# A minibinder along an edge of dTDP-4-dehydrorhamnose 3,5-epimerase

The target, dTDP-4-dehydrorhamnose 3,5-epimerase: MMHDVKIKKLKLLPDERGFLMEMLRCDDEVFKDFGQVYITGCARGIAKAWHYHKEQTDNFVCVYGRALVVLCDLRDGSPTYGVSQEFILDAPPLKGEGNMLLQIPALVVHGFTAYECDDARIINIPTLPYKYEKPDEYRYPWNSEEIPYKWPPYVTRGG

The starting minibinder, 66 residues long: MARYRLYQPVLDPYLTEEEREEVAELKRRLRETDDPEEREYAEEQLAVLYSNAARRWKKKRRERRR

Structure prediction before any mutation:
């Protein structure tokens, strides 16, 4: 596991009407703080990448489709420096290992794309609200050679 | 499907021969173990080996951009 990355396994609770799946509680072991909640989506063949934050921790949950989320550790001094990891996040009602909250620390480079579907949607629950005047958001081009990862061949665009 | 996997293709060329052999053994161990502690240990050792490769990769890129 990449250093300081955490996973909360989410429990999907089906019933006759549909399902319930809790995402994040303020008494969860992984909970750090609440800043905001937003939804972001990405279509097949496009990457939303690469992003990192200097202060903010992200909490990603896939709520539609299936997402390939990629983390790249470029933190100087990290015991996992240079490692890239792929995570498959599944949305309910699909039940399995991909029902997770993925916690992404500050300074970890990340992005995502739709995986084996036309559309993937992620709810992010970051620890800080978006600061419109001076955002805590830093980027590399999605196809940057500075990132030791290559998107699958079907991903041909990004930003 | 596993919830995550280590991505290696960009860094594989930067492993030493000895590191490549260690990676192969650790990957074999991961496929065979059902012990969470053995799994965590093997994943940590793999991360160390690929961190070494990443430092060589980064050094090579700096030399090229000088």
């Amino acid at each position: 596991m990449m250093h300081d990355v955490k996973i909360k396994k989410l429990k999907l609770l089906p019933d006759e009407r549909g399902f319930l799946m809790e995402m994040l509680r303020c008494d969860d072991e992984v909970f750090k703080d609440f800043g905001q909640v937003y939804i972001t989506g990405c279509a097949r063949g496009i990457a939303k990448a690469w992003h990192y934050h200097k202060e903010q921790t992200d909490n990603f949950v896939c709520v539609y489709g299936r997402a390939l989320v990629v983390l790249c550790d470029l933190r100087d001094g990290s015991p996992t420096y240079g490692v890239s990891q792929e995570f498959i996040l599944d949305a309910p009602p699909l039940k399995g290992e991909g029902n997770m909250l993925l916690q992404i620390p500050a300074l970890v480079v990340h992005g995502f794309t739709a995986y084996e579907c036309d559309d993937a949607r992620i709810i992010n629950i970051p620890t800080l609200p978006y600061k419109y005047e001076k955002p805590d958001e830093y980027r590399y081009p999605w196809n940057s050679e500075e990132i030791p990862y290559k998107w699958p061949p079907y991903v041909t665009r990004g930003g | 499907m596993a919830r995550y996997r280590l991505y290696q293709p960009v860094l594989d060329p930067y492993l030493t021969e000895e590191e490549r052999e260690e990676v192969a053994e650790l990957k074999r161990r991961l496929r065979e173990t059902d012990d969470p502690e053995e799994r965590e240990y093997a994943e940590e050792q793999l991360a160390v080996l690929y961190s070494n490769a990443a430092r060589r990769w980064k050094k090579k890129r700096r030399e090229r951009r000088r």

The site centres on a target strand running from Gly82 to Ile88, flanked by a loop from Asp76 to Tyr81 and another from Glu145 to Lys150. The binder pairs its short N-terminal strand with the target strand, rests its first helix near target Pro148, and lays its third helix across both loops.

Nothing here is measured in the lab: every structure and every effect is a computed prediction. Each mutant is made from, and compared with, the baseline, meaning the best design so far.

## The third helix and the flanking loops

S51Y is expected to weaken binding greatly. Binder Ser51, on the third helix, hydrogen-bonds to the backbone of target Tyr81, and with tyrosine in its place the complex has no reliable pose. Serine must come close to a backbone to make such a bond, which probably leaves too little room for an aromatic ring.

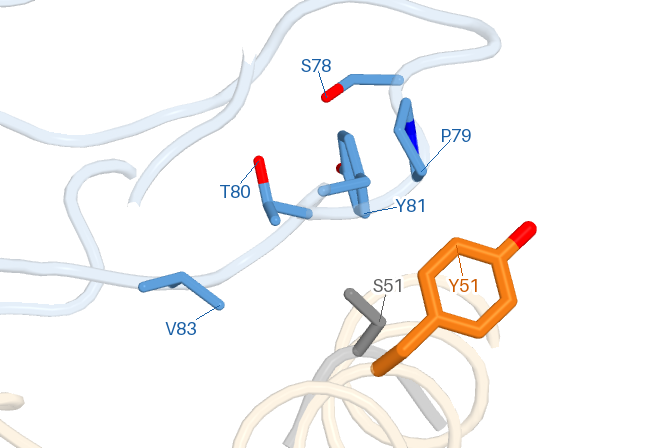
S51Y, with the old side chain in gray, the new one in orange, and target Ser78, Pro79, Thr80, Tyr81 and Val83 in blue. Only one of the repeated predictions is pictured each time, with dashes for its possible hydrogen bonds; only those that persist from model to model count as bonds in the text.

The predicted effect of R61N on binding, judged against the baseline, is a reduction. Farther along the same helix, binder Arg61 lies against target Glu145, forming a salt bridge with its side chain and a hydrogen bond with its backbone. Asparagine is neutral and much shorter, so it presumably cannot do the same, though this mutant's placement is too uncertain to tell.

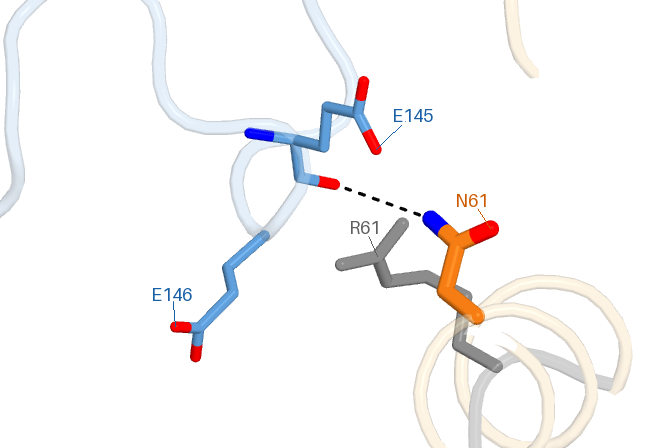
R61N beside target Glu145 and Glu146.

One would expect the R61E mutant to bind more weakly than the baseline as well. Again no dependable pose emerges. The mutation puts an acid where arginine paired with target Glu145, with Glu146 next door. Repulsion is plausible, but since neutral asparagine also falls short, the loss of arginine's reach and positive charge is the simpler reading.

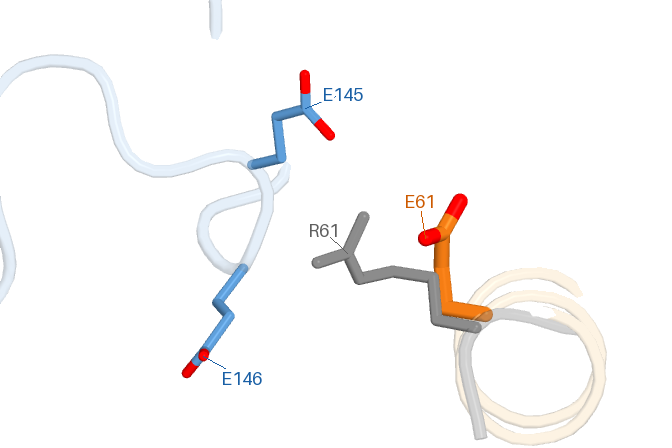
R61E beside target Glu145 and Glu146.

## The paired strands and their surroundings

R3I is expected to leave binding about as it is. Binder Arg3, in the loop leading into the strand, makes a main-chain hydrogen bond with target Ile88 and leans on Glu97. Isoleucine keeps both and also reaches target Met100. The extra hydrophobic contact brings no evident gain, and the starting design remains the baseline.

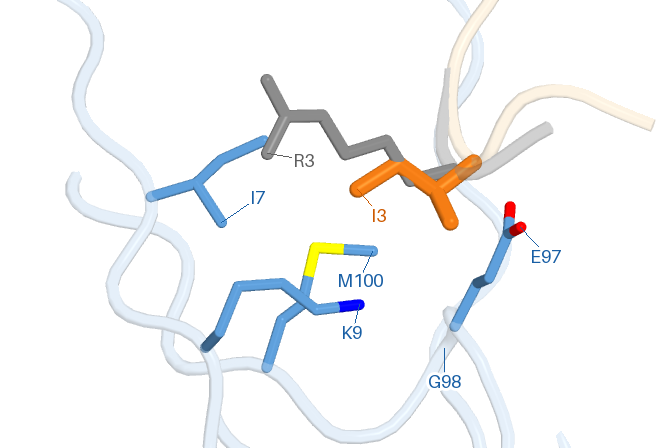
R3I with target Ile7, Lys9, Glu97, Gly98 and Met100.

If we introduce L6I, the prediction is tighter binding. On the binder strand, Leu6 lies against target Val83 and Gln85, whereas Ile6 here keeps only Val83. Elsewhere, binder Ser51 gains contact with target Thr80 and binder Lys58 with target Tyr81, while binder Trp57 leaves target Ile147. Beta-branched residues favor extended backbones, so isoleucine may steady the strand and help the helix settle. L6I is carried forward into the baseline.

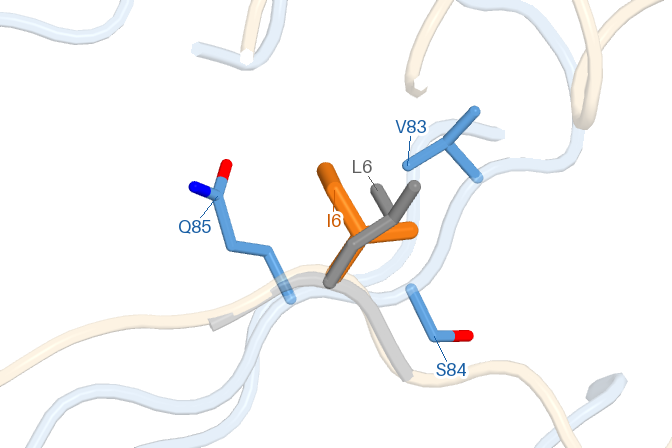
L6I against target Val83, Ser84 and Gln85.

Upon E43V, the complex is predicted to form much less readily. Binder Glu43, on the third helix, only grazes target Met1, and valine likewise just brushes Met1 and Gln85. The larger changes lie elsewhere: binder Ile6 loses target Val83, and binder Tyr7 loses its packing against target Ser84 and its hydrogen bond to the Lys150 backbone, although binder Gln8 gains one to the Ser84 backbone. Valine, a poor helix former, may disturb the interface indirectly.

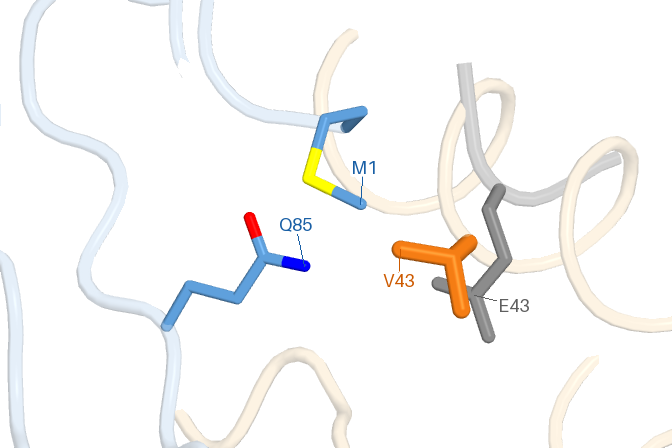
E43V near target Met1 and Gln85.

With R3I made on the baseline that now carries Ile6, the predicted affinity is far lower. In this setting binder Arg3 bonds to the target Ile88 backbone, lies against Ile88, Glu97 and Gly98, and forms a salt bridge with Asp90, despite the target's Arg66 nearby. Isoleucine keeps none of this and merely skims target Glu86, while the third helix loses contacts with target Ser78, Thr80 and Tyr81. A mutation that is neutral in one background can evidently be costly in a nearly identical one.

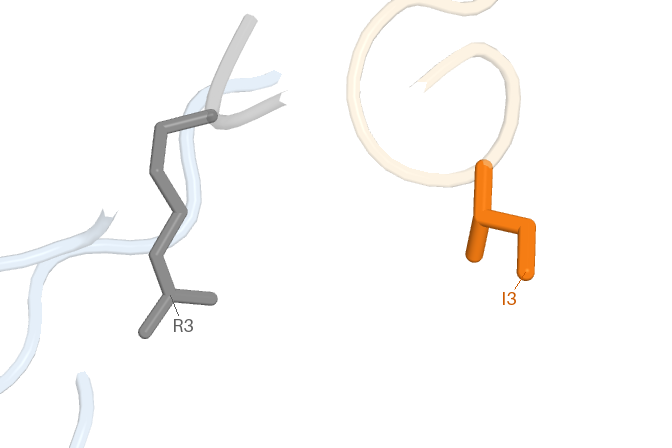
R3I, with the old binder laid onto the new pose and no target residue near enough to draw.

## Contacts around target Tyr81, Pro148 and Glu86

The computed effect of R55N on binding is a large reduction. From the third helix, binder Arg55 lies against target Tyr81 and hydrogen-bonds to the Ser78 backbone. The mutant cannot be placed with confidence. Asparagine is probably too short both to cover the ring and to reach the backbone, and it is less comfortable in a helix.

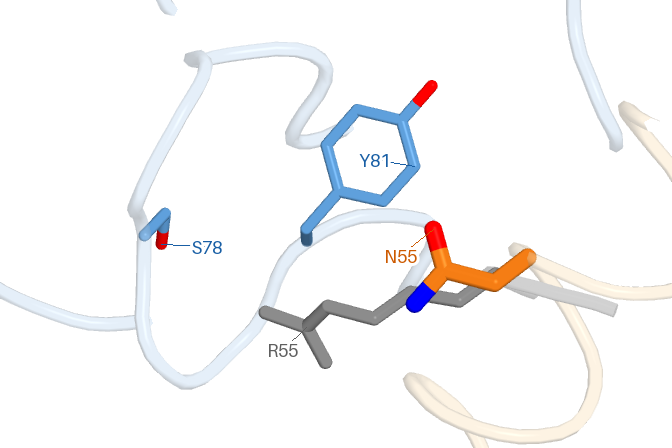
R55N beside target Ser78 and Tyr81.

One would expect the L11R mutant to bind far more weakly than the baseline. Binder Leu11, on the first helix, rests on target Pro148, and no trustworthy arrangement is found with arginine there. The proline ring offers a nonpolar surface, which likely suits leucine much better than a long, charged side chain.

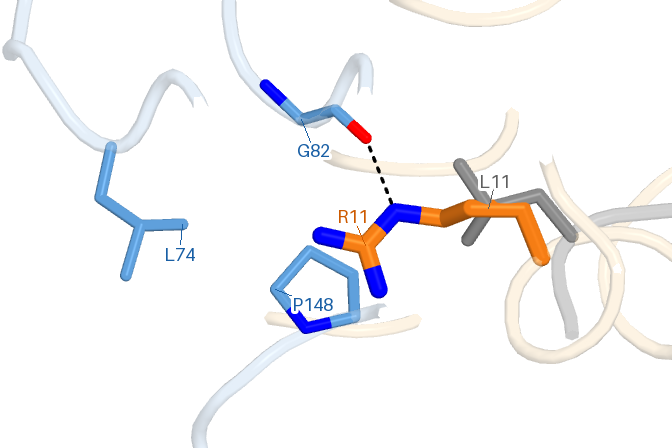
L11R with target Leu74, Gly82 and Pro148.

R5Q is expected to weaken binding sharply. Binder Arg5 holds target Glu86 through both a main-chain hydrogen bond and a salt bridge. Glutamine preserves the strand pairing but gives up the salt bridge, and binder Ser51 also slips off target Thr80. This suggests that the charge pair across the strands matters in its own right.

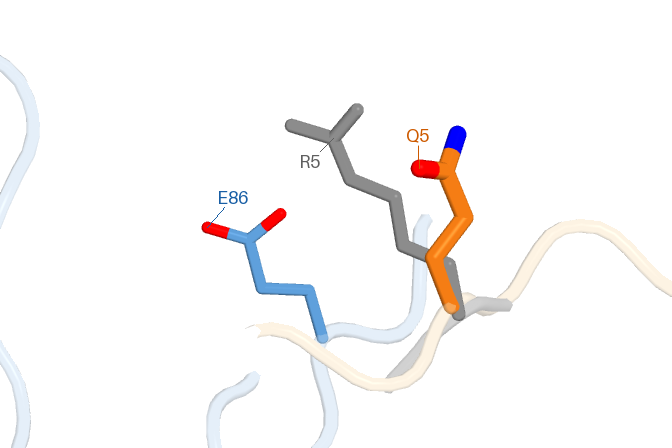
R5Q opposite target Glu86.

If we introduce S51N, the prediction is much looser binding. In this baseline, binder Ser51 tucks against target Thr80 and hydrogen-bonds to the backbones of Pro79 and Tyr81. The mutant has no convincing pose. Asparagine can donate hydrogen bonds too, so, as with tyrosine, the trouble seems to be size and geometry.

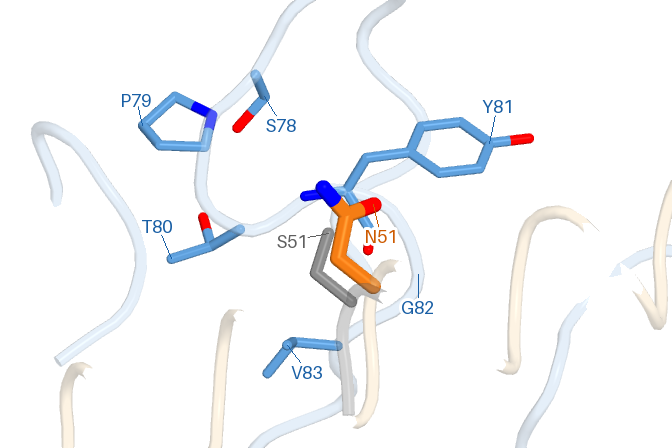
S51N beside the target stretch from Ser78 to Val83.

## The strand's ends and the helix behind it

Upon R3A, the complex is predicted to form more readily. Binder Ala3 keeps the main-chain bond to target Ile88 and the contact with Glu97. It gives up the Asp90 salt bridge and some packing, but also removes a positive charge from beside target Arg66. Binder Met1 now rests on target Ile88. At the strand's other end, binder Tyr7 releases target Ser84 and Tyr149, while binder Gln8 bonds to the Gly82 backbone and meets Val83.

Charge relief alone is an unlikely explanation, since isoleucine removes the charge too. Alanine's small size may be what lets the segment reseat. R3A joins L6I in the baseline.

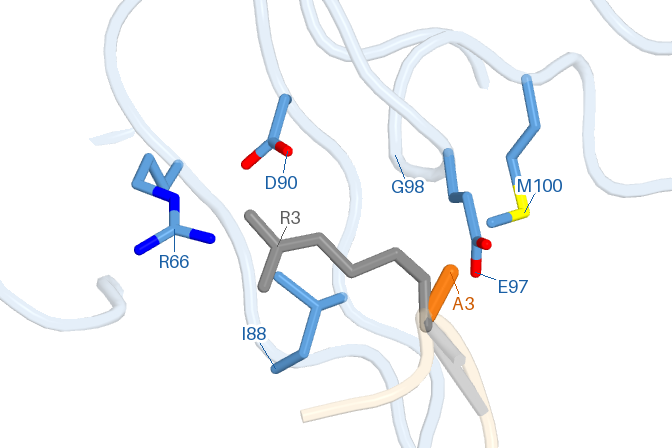
R3A among target Arg66, Ile88, Asp90, Glu97, Gly98 and Met100.

The Y7V mutant's predicted affinity is far lower than the new baseline's. Binder Tyr7, just past the strand, lies against target Glu86. Valine keeps that contact, adds target Tyr149 and restores the main-chain bond with Ser84. However, binder Gln8 loses hydrogen bonds to target Gly82 and Ser84, and binder Met1 leaves Ile88. The local gains apparently do not repay those losses and the missing ring.

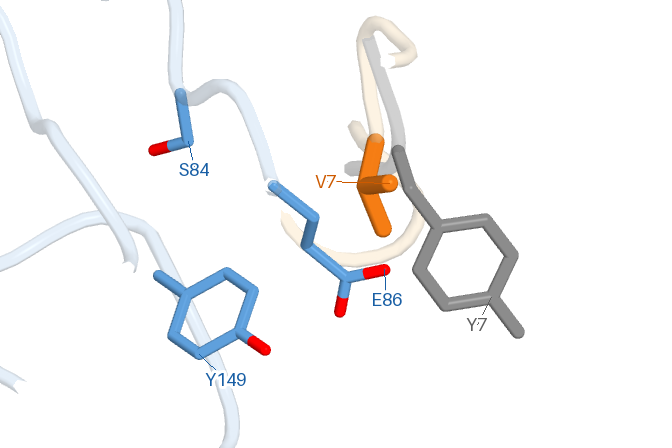
Y7V with target Ser84, Glu86 and Tyr149.

The modelled effect of P36E on binding is a steep reduction. Neither proline nor glutamate at this position, early in the binder's third helix, makes lasting contact with the target. Yet binder Met1 and Gln8 lose the same contacts as in Y7V, and binder Tyr7 returns to target Ser84 and Tyr149. Direct contacts do not explain this result; proline may help define the start of the helix.

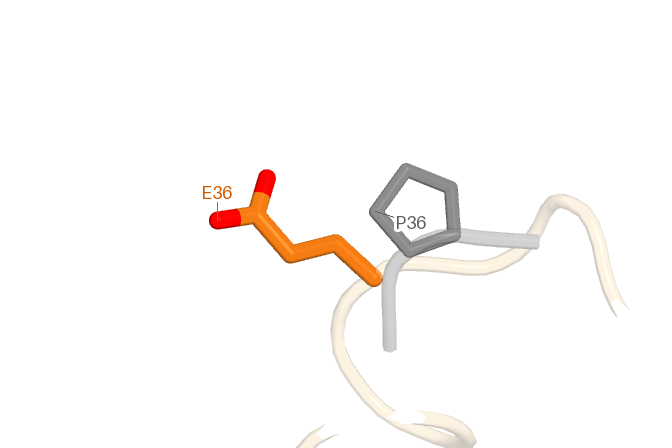
P36E, with no target residue near enough to draw.

One would expect the R5Y mutant to bind much more weakly than the baseline. Tyrosine keeps the binder strand's main-chain bond to target Glu86 but cannot form arginine's salt bridge. Binder Met1 and Gln8 again lose contacts as Tyr7 gains them. With both an amide and an aromatic ring faring badly here, the missing positive charge is the likely common cause.

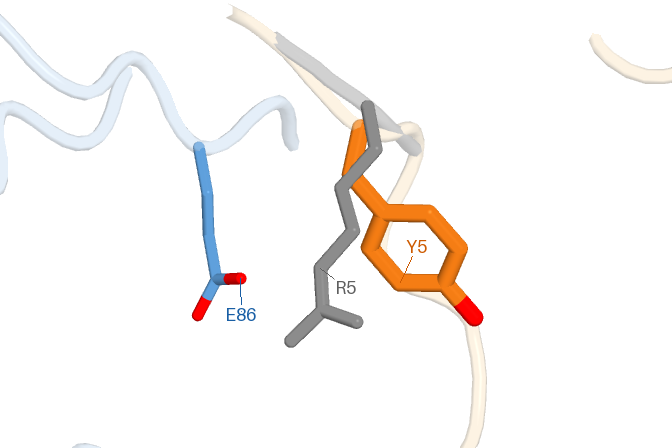
R5Y opposite target Glu86.

## Positions facing the target's loops and Gly82

A54H is expected to weaken binding severely. Binder Ala54, on the third helix, sits against target Gly82, and the histidine mutant finds no well-defined position on the target. A methyl group facing a glycine allows a very close approach, which an imidazole ring would probably block.

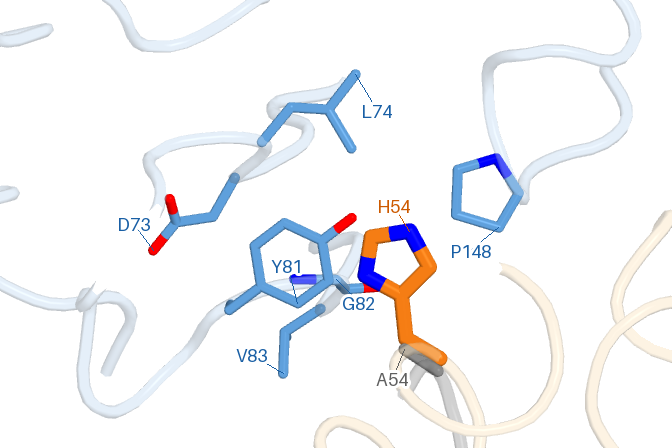
A54H laid onto the earlier design's pose, with target Asp73, Leu74, Tyr81, Gly82, Val83 and Pro148.

If we introduce A3G, the prediction is far looser binding. Glycine retains the main-chain bond to target Ile88 but loses alanine's contact with Glu97. Binder Gln8 gives up contacts with target Gly82, Val83 and Ser84, while binder Tyr7 returns to Ser84 and Tyr149. Smallness alone is therefore not enough: alanine's methyl may supply both packing and backbone restraint, without the bulk of isoleucine or arginine.

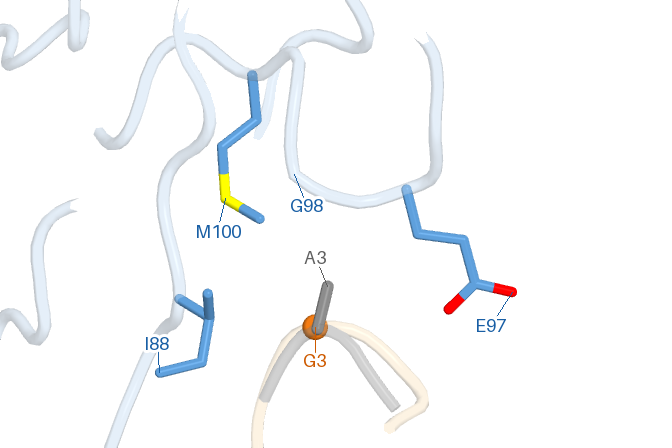
A3G with target Ile88, Glu97, Gly98 and Met100.

Upon L11D, the complex is predicted to form far less readily. The mutation removes the binder leucine that covers target Pro148, and the resulting pose is too uncertain to read. Since arginine is also very costly here, the sign of the charge seems to matter less than the loss of a hydrophobic partner for the proline.

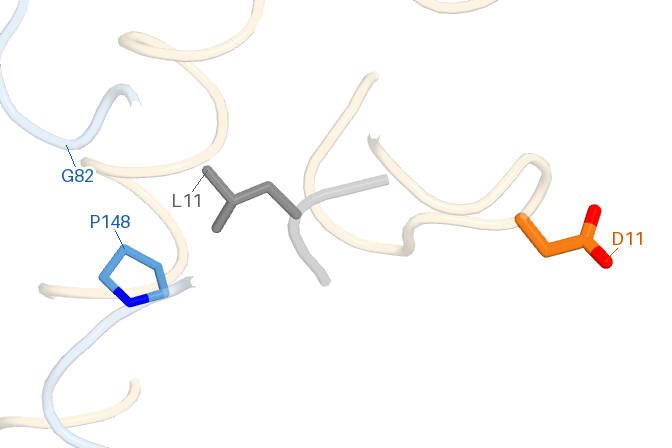
L11D laid onto the earlier design's pose, with target Gly82 and Pro148.

The S51D mutant's computed affinity is much lower than the baseline's. Binder Ser51 hydrogen-bonds to the target Tyr81 backbone, whereas aspartate yields no reliable complex. A carboxylate cannot donate a hydrogen bond and would sit poorly near backbone carbonyls. Like tyrosine and asparagine, it may also simply be too large.

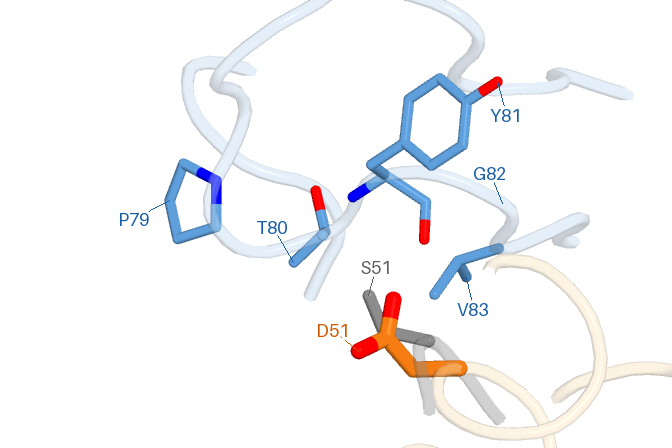
S51D beside target Pro79, Thr80, Tyr81, Gly82 and Val83.

## The interface as a whole

The best design carries R3A and L6I, and is predicted to bind far better than the starting one.

Its sequence: MAAYRIYQPVLDPYLTEEEREEVAELKRRLRETDDPEEREYAEEQLAVLYSNAARRWKKKRRERRR

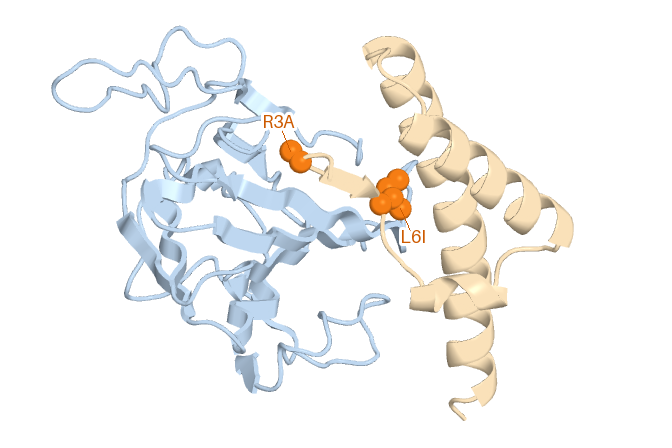
The final complex, with the target in pale blue, the binder in pale orange, and the side chains changed by R3A and L6I as orange spheres.

The predictions favor a binder that pairs with the target strand, with main-chain bonds from position 3 to target Ile88 and from position 5 to target Glu86. Among the residues tried, they prefer alanine at 3, arginine at 5 for the salt bridge, beta-branched isoleucine at 6 over target Val83 and Gln85, and tyrosine at 7 against Glu86.

On the helices, they favor hydrophobic Leu11 on target Pro148, and small residues where the approach is close: Ser51 at the target Tyr81 backbone and Ala54 at Gly82. Long, positive side chains suit the loops, with binder Arg55 reaching target Ser78 and Tyr81, and binder Arg61 reaching Glu145.

Other binder residues share the interface, though no mutant tests them. Tyr4 lies on target Met1, Ile7 and Phe87; Gln8 hydrogen-bonds to target Gly82, Ser84 and Pro148; Val10 and Trp57 meet the target's Pro148 loop; and Lys58 pairs with target Asp76.

The predictions argue against larger residues at binder positions 51 and 54, charge at 11, glycine or isoleucine at 3 alongside Ile6, and loss of the arginines at 5, 55 and 61. They also favor keeping binder Pro36 and Glu43, since even residues with little or no target contact can be costly to change.